Designing a nanobody against a response regulator receiver domain

The target is a response regulator receiver domain-containing protein from Stappiaceae, and the sequence used here may be just one domain of it.

Target sequence: MQVYIIEDDMAVSDALSVLLEELGHQTVCFDDGEAFLDAARPGAGDMVIVDLGLPGIGGEEVVRQLESEQNPARFIVISGRSRTMIDRSLPVSRDDIVVLRKPLSLPSLVAHLN

The binder is a nanobody of 118 residues, numbered sequentially along its chain rather than by an antibody scheme.

Starting design: QVQLQESGGGLVQAGGSLRLSCAASGSITSNNAMGWYRQAPGKEREFVAAILNEDLLLYADSVKGRFTISRDNAKNTVYLQMNSLKPEDTAVYYCAVLQRSRGEFSYWGQGTQVTVSS

The site on the target is a helical stretch from M10 to L23, together with a neighbouring segment from P103 to P107. It combines small and nonpolar side chains, such as A11, A15, V18, L19 and L106, with polar ones, such as D14, S17 and E22. All structures and effects described here come from computer prediction, and none has been confirmed by experiment. Each round makes one replacement in the nanobody and compares it with the current lead, at first the starting design.

What happens with N31→K in CDR1? Computed binding stays about the same. The asparagine only grazes target A11, and so does the lysine, whose added length and positive charge find no new partner.

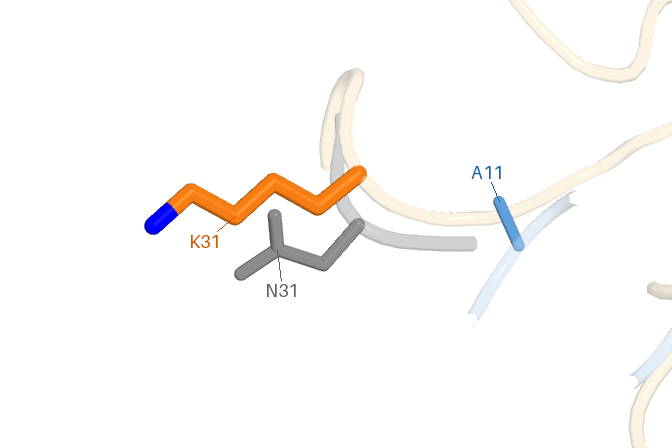
N31→K near target A11, with the old side chain in gray, the new one in orange and target residues in blue. Each close-up shows one of several predicted models, with close polar atoms joined by dashes; the discussion ignores those that don't recur across predictions.

How does L57→A in CDR2 fare? It scores level with the current lead, which stays in place. The leucine's backbone forms a hydrogen bond with the backbone of target L104, whereas the alanine only brushes that residue. Neither that bond nor the larger side chain seems essential here.

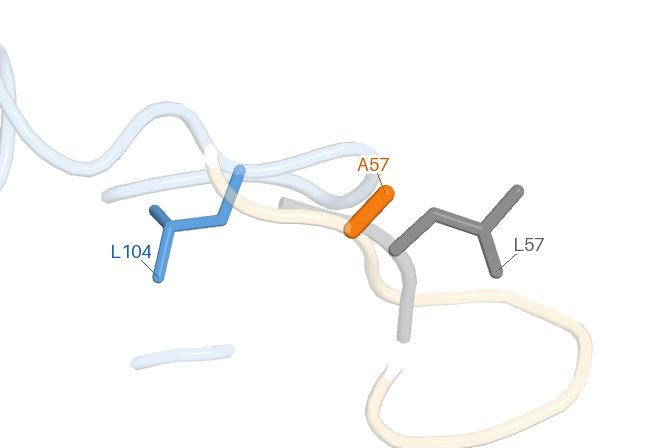
L57→A beside target L104.

What is the effect of Y59→H, also in CDR2? The modelled interface improves, and this variant becomes the current lead. The tyrosine has a backbone hydrogen bond with target L106, while the histidine holds no consistent contact with the target, and the nanobody settles into a different pose. Its N31 now rests against target A11 and its D55 against target S105. Its F47 leaves target L19 and L106 for E22, and its A33 loses target A11. The gain probably comes from this rearrangement, though the contacts do not show why histidine prompts it.

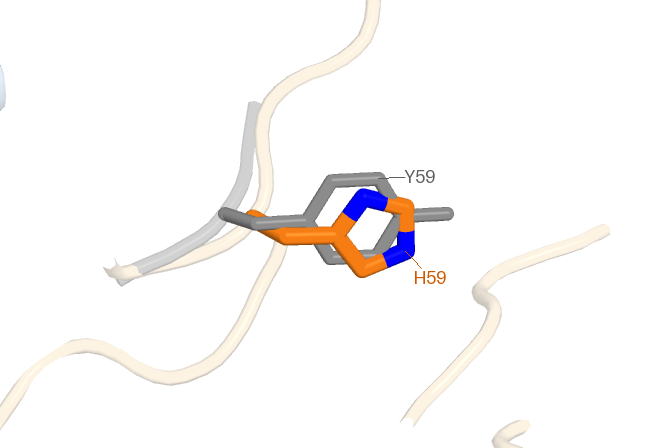
Y59→H with the old binder laid onto the new pose and no target residue close enough to draw.

With H59 carried forward, what does L98→M in CDR3 do? The predicted effect is neutral. Methionine lies against target D14 and V18 just as leucine does, although the nanobody's R100 loses contact with target M10. A flexible nonpolar chain of similar size appears to be an even trade.

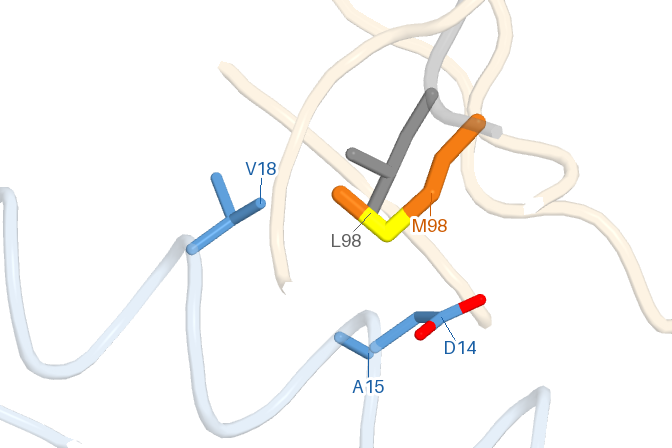
L98→M with target D14, A15 and V18.

How does the design respond to G103→L in CDR3? Computed binding goes down sharply. The glycine makes light contact with target S17 and V18, and with leucine the complex cannot be modelled with confidence. Glycine takes little room and allows backbone angles that other residues resist, and the loop may need either property.

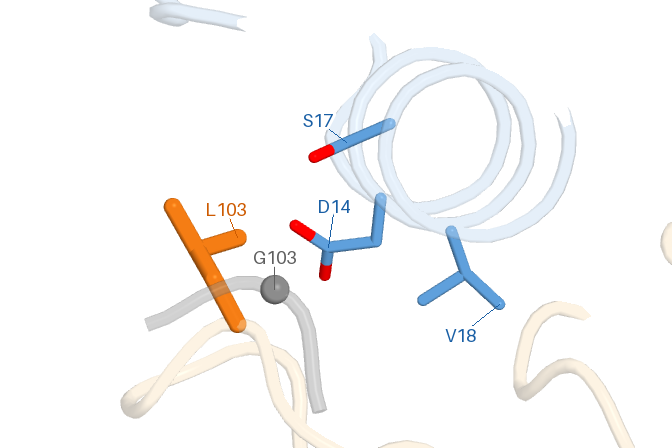
G103→L laid onto the earlier design's pose, with target D14, S17 and V18.

Where does L57→F in CDR2 leave the design? It scores below the current lead. In this pose both side chains only skim target L19 and L106, so the ring adds bulk without a closer fit, while the nanobody's D55 picks up target P103. The ring may disturb its own loop, but the contacts give no clear cause.

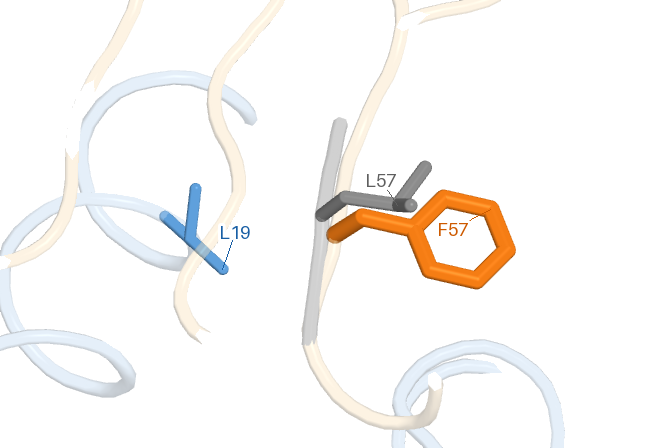
L57→F near target L19.

What follows from E104→F in CDR3? The modelled interface is essentially unchanged. The glutamate grazes target V18 and the phenylalanine has no lasting target contact, while the nanobody's L52 gains target V12. A nonpolar ring presumably offers little where it has no surface to cover.

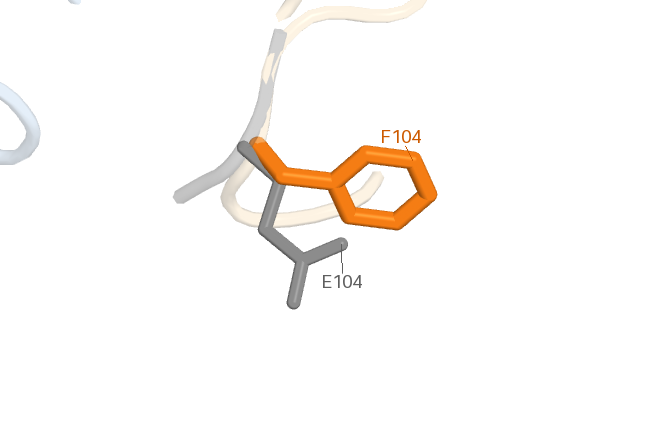
E104→F, with no target residue close enough to draw.

What does N31→Q in CDR1 bring? Computed binding holds steady. Asparagine sits against target A11 in the current lead, and glutamine, with the same amide on a longer chain, does likewise. Together with the lysine result, this suggests a position tolerant of different polar side chains.

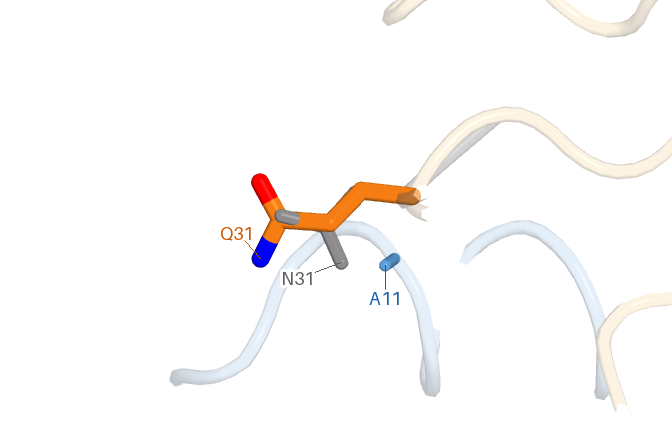
N31→Q beside target A11.

How does L98→V in CDR3 compare? Computed binding goes up, and V98 joins H59 in the current lead. Valine keeps the leucine's contacts with target D14 and V18. Elsewhere, the nanobody's A33 now meets target A15, and its framework Y37 lies against target E22. Since methionine brings no gain, a plausible reading is that a shorter nonpolar side chain lets the surrounding surface sit closer to the helix.

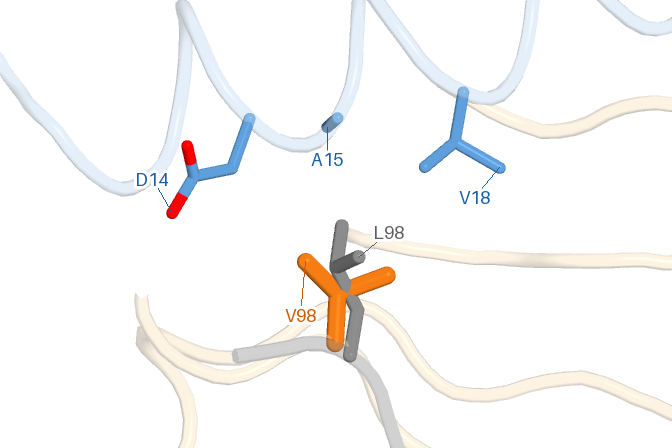
L98→V with target D14, A15 and V18.

What comes of L52→G in CDR2? The modelled interface deteriorates badly. Leucine covers target A11 and A15, whereas glycine barely reaches target A11 and V12, and the pose moves. The nanobody's N31 slides from target A11 to M10, its F47 goes from target E22 to L19, its A33 gains target A11 and its D55 loses target S105. Alanines leave room on a helix for a partner's side chain, and leucine seems to anchor the pose by filling it.

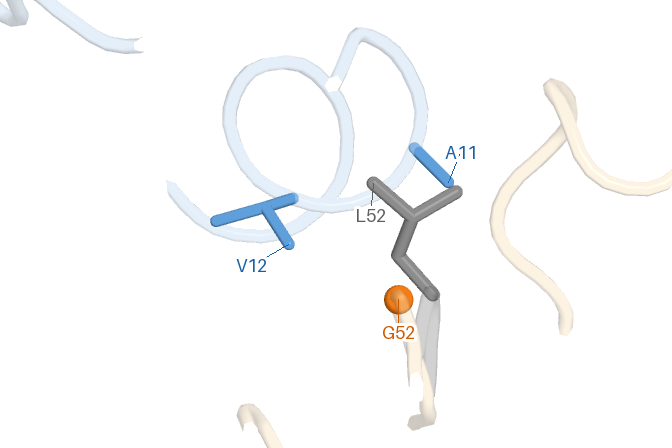
L52→G with the old binder laid onto the new pose, near target A11 and V12.

What does G103→L do on the lead that now carries V98? The predicted effect is strongly negative. Here the glycine's backbone forms a hydrogen bond with target S17, while leucine keeps no stable contact. The pose shifts, and the contacts gained with V98, from A33 to target A15 and from Y37 to target E22, disappear. Results in both backgrounds suggest that this part of CDR3 needs glycine's small size or flexibility.

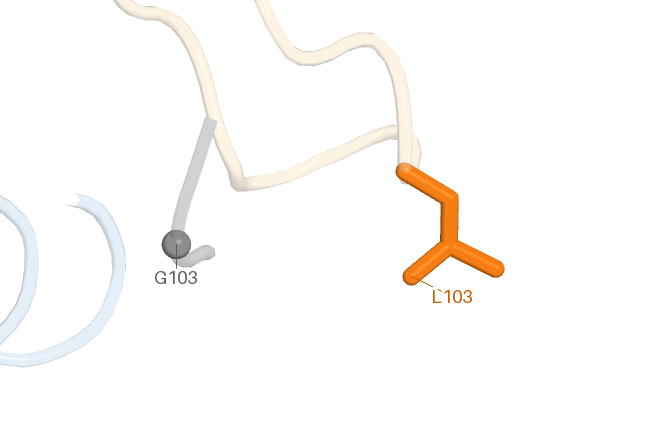
G103→L with the old binder laid onto the new pose and no target residue close enough to draw.

What about L52→N in CDR2? This variant scores far below the current lead. The leucine's fit against target A11 and A15 gives way to a complex with no reliable predicted arrangement. Asparagine is close to leucine in shape, but its amide needs hydrogen-bond partners that alanine side chains cannot supply, so nonpolar character probably matters as well as size.

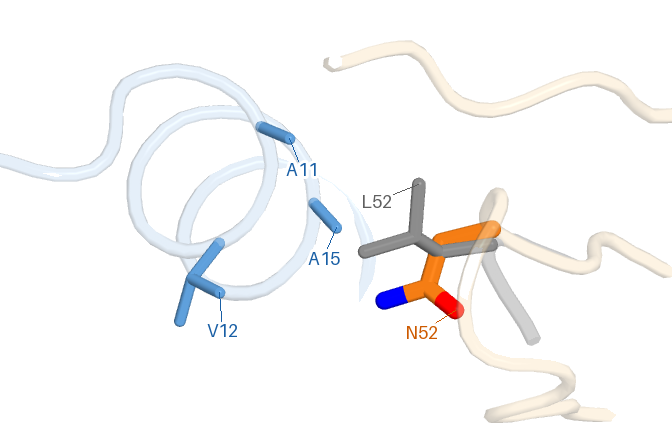
L52→N laid onto the earlier design's pose, with target A11, V12 and A15.

How does L58→Y in CDR2 turn out? Computed binding goes down steeply. Tyrosine touches the same target leucines as the original residue, L19, L23 and L106, but the nanobody's D55 trades target S105 for P103. The broad, rigid ring may fit this nonpolar cluster less well and displace the loop.

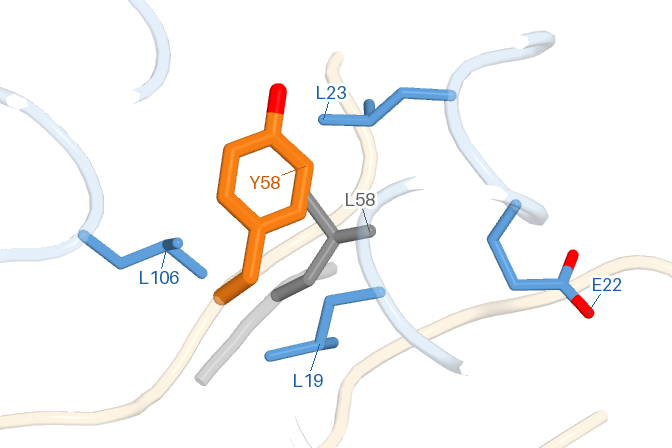
L58→Y among target L19, E22, L23 and L106.

What results from R102→L in CDR3? The variant scores about even with the current lead and is not kept. Arginine brushes target S17, and leucine brushes target D14 instead. The backbones of the nanobody's S101 and G103 gain hydrogen bonds to target D14, yet without a net predicted benefit. The arginine's charge appears dispensable.

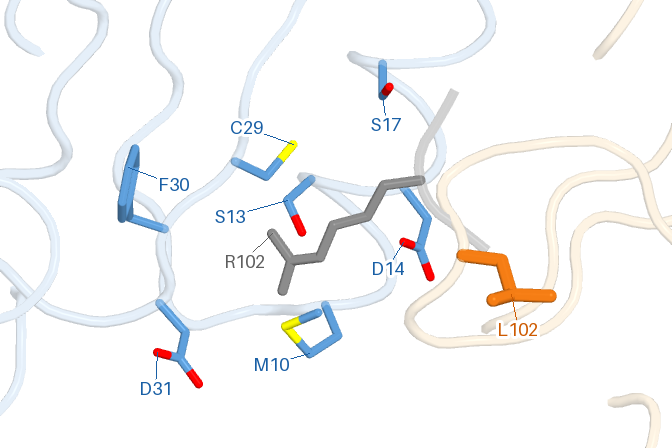
R102→L with nearby target residues including M10, S13, D14 and S17.

And L58→F in CDR2? The modelled interface deteriorates markedly. Phenylalanine retains the contacts with target L19, L23 and L106, but its neighbours rearrange. The nanobody's D55 loses target S105 and its backbone hydrogen bond with target L106, moving to P103. The nanobody's L56 also loses target L106, and both it and L52 gain target V12. Phenylalanine lacks tyrosine's hydroxyl, so the ring itself is the likely problem in both variants.

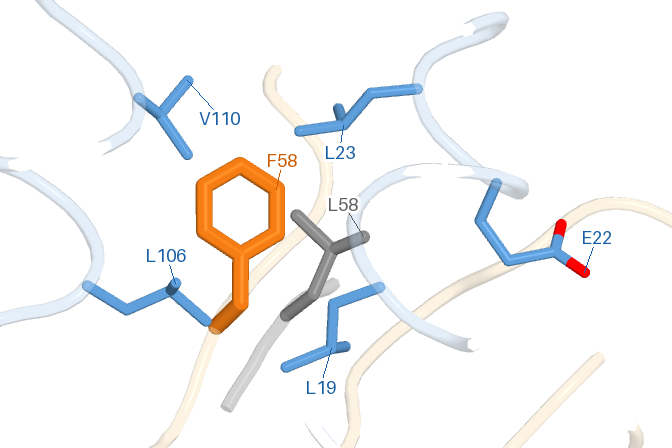
L58→F among target L19, E22, L23, L106 and V110.

What does A50→V in CDR2 change? The predicted effect is negative. Alanine only just reaches target L19, while valine presses against target V18 and L19, and the nanobody's L56 also gains target L19. However, its N31 and L52 both lose target A11. The extra bulk may act as a wedge, adding contact locally while lifting the nanobody off the start of the helix.

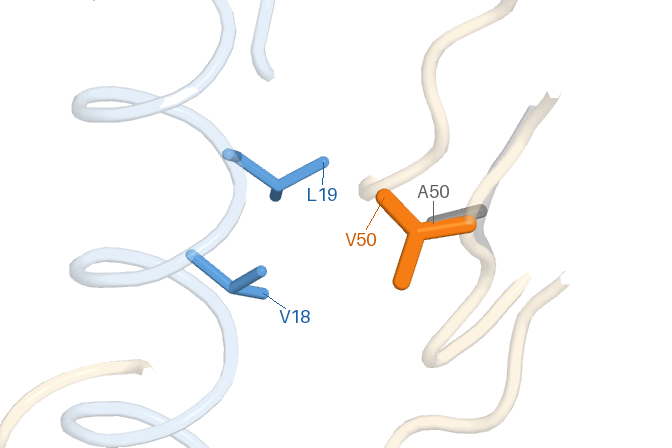
A50→V next to target V18 and L19.

How is the design affected by L52→T in CDR2? Computed binding goes down by a wide margin. Where leucine spans target A11 and A15, threonine yields no trustworthy model of the complex. It is both shorter and more polar, which fits the inference from glycine and asparagine that this spot needs a sizeable nonpolar side chain.

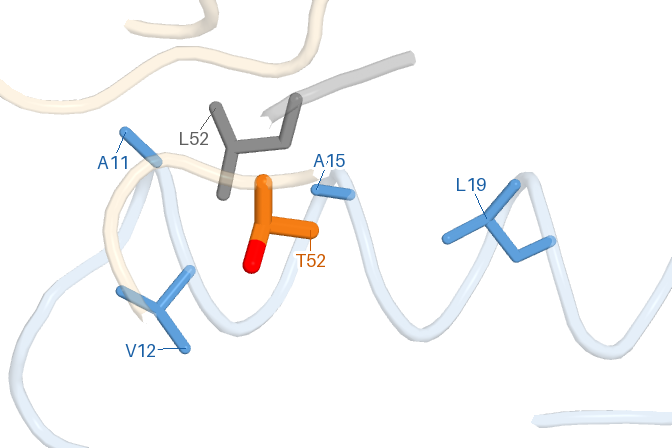
L52→T with target A11, V12, A15 and L19.

What is the outcome of A50→W in CDR2? It scores far below the current lead. Alanine lightly touches target L19, and with tryptophan the prediction cannot settle on a binding arrangement. Valine already costs something here and the much larger indole costs more, as expected if space against the helix is tight.

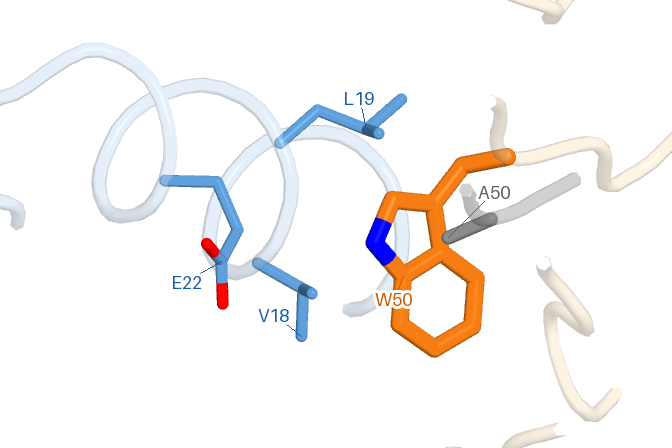
A50→W with target V18, L19 and E22.

What happens with L56→G in CDR2? The predicted effect is heavily negative. Leucine lies along target L104, S105 and L106, and without it the nanobody cannot be placed on the target with confidence. Glycine removes that nonpolar cover and loosens the backbone, and either change could undermine the loop's hold.

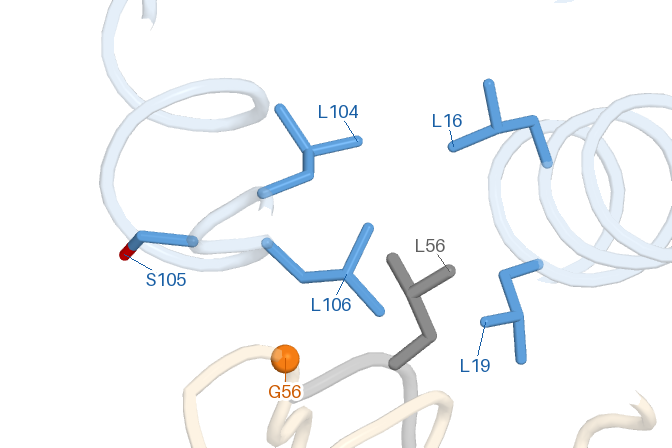
L56→G with target L16, L19, L104, S105 and L106.

The best design overall carries Y59→H and L98→V. It scores far above the starting design, and its interface is predicted with confidence.

Final design: QVQLQESGGGLVQAGGSLRLSCAASGSITSNNAMGWYRQAPGKEREFVAAILNEDLLLHADSVKGRFTISRDNAKNTVYLQMNSLKPEDTAVYYCAVVQRSRGEFSYWGQGTQVTVSS

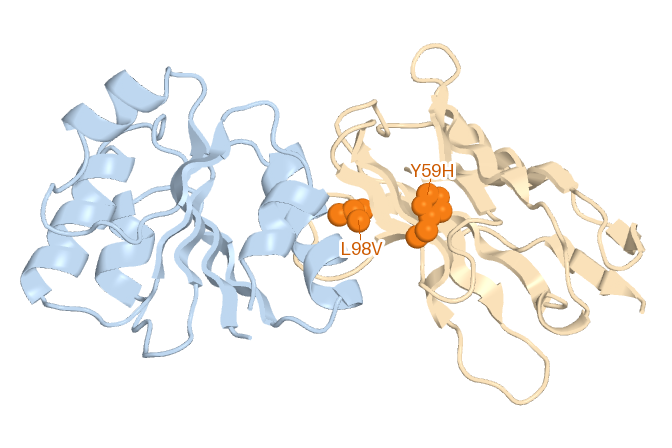
The whole final complex, with the target in pale blue, the binder in pale orange and the side chains that differ from the start as orange spheres.

For this target, the predictions favor a binder that fits leucines from CDR2 against its nonpolar surfaces. Binder L52 covers target A11 and A15, L56 follows target L104 to L106, and L58 meets target L19, L23 and L106. Beside them, the backbone of binder D55 forms a hydrogen bond with the backbone of target L106.

Close to the helix, the predictions favor compact residues in the binder: alanine at 50, valine at 98 against target D14 and V18, and glycine at 103, whose backbone bonds to target S17. Histidine is preferred to tyrosine at binder position 59, apparently through its effect on the pose. The modelled interface also includes binder Y37 and F47 at target E22, A33 at target A15, F105 at target V18 and the R100 backbone at target D14, though none of these is tested by replacement. Binder positions 31, 102 and 104 tolerate the changes tried.

The predictions argue against small or polar residues at binder position 52, glycine at 56, aromatic rings at 57 or 58, added bulk at 50 and leucine at 103. They favor side chains sized to the available space, since a new contact in one place can come at the cost of the fit elsewhere.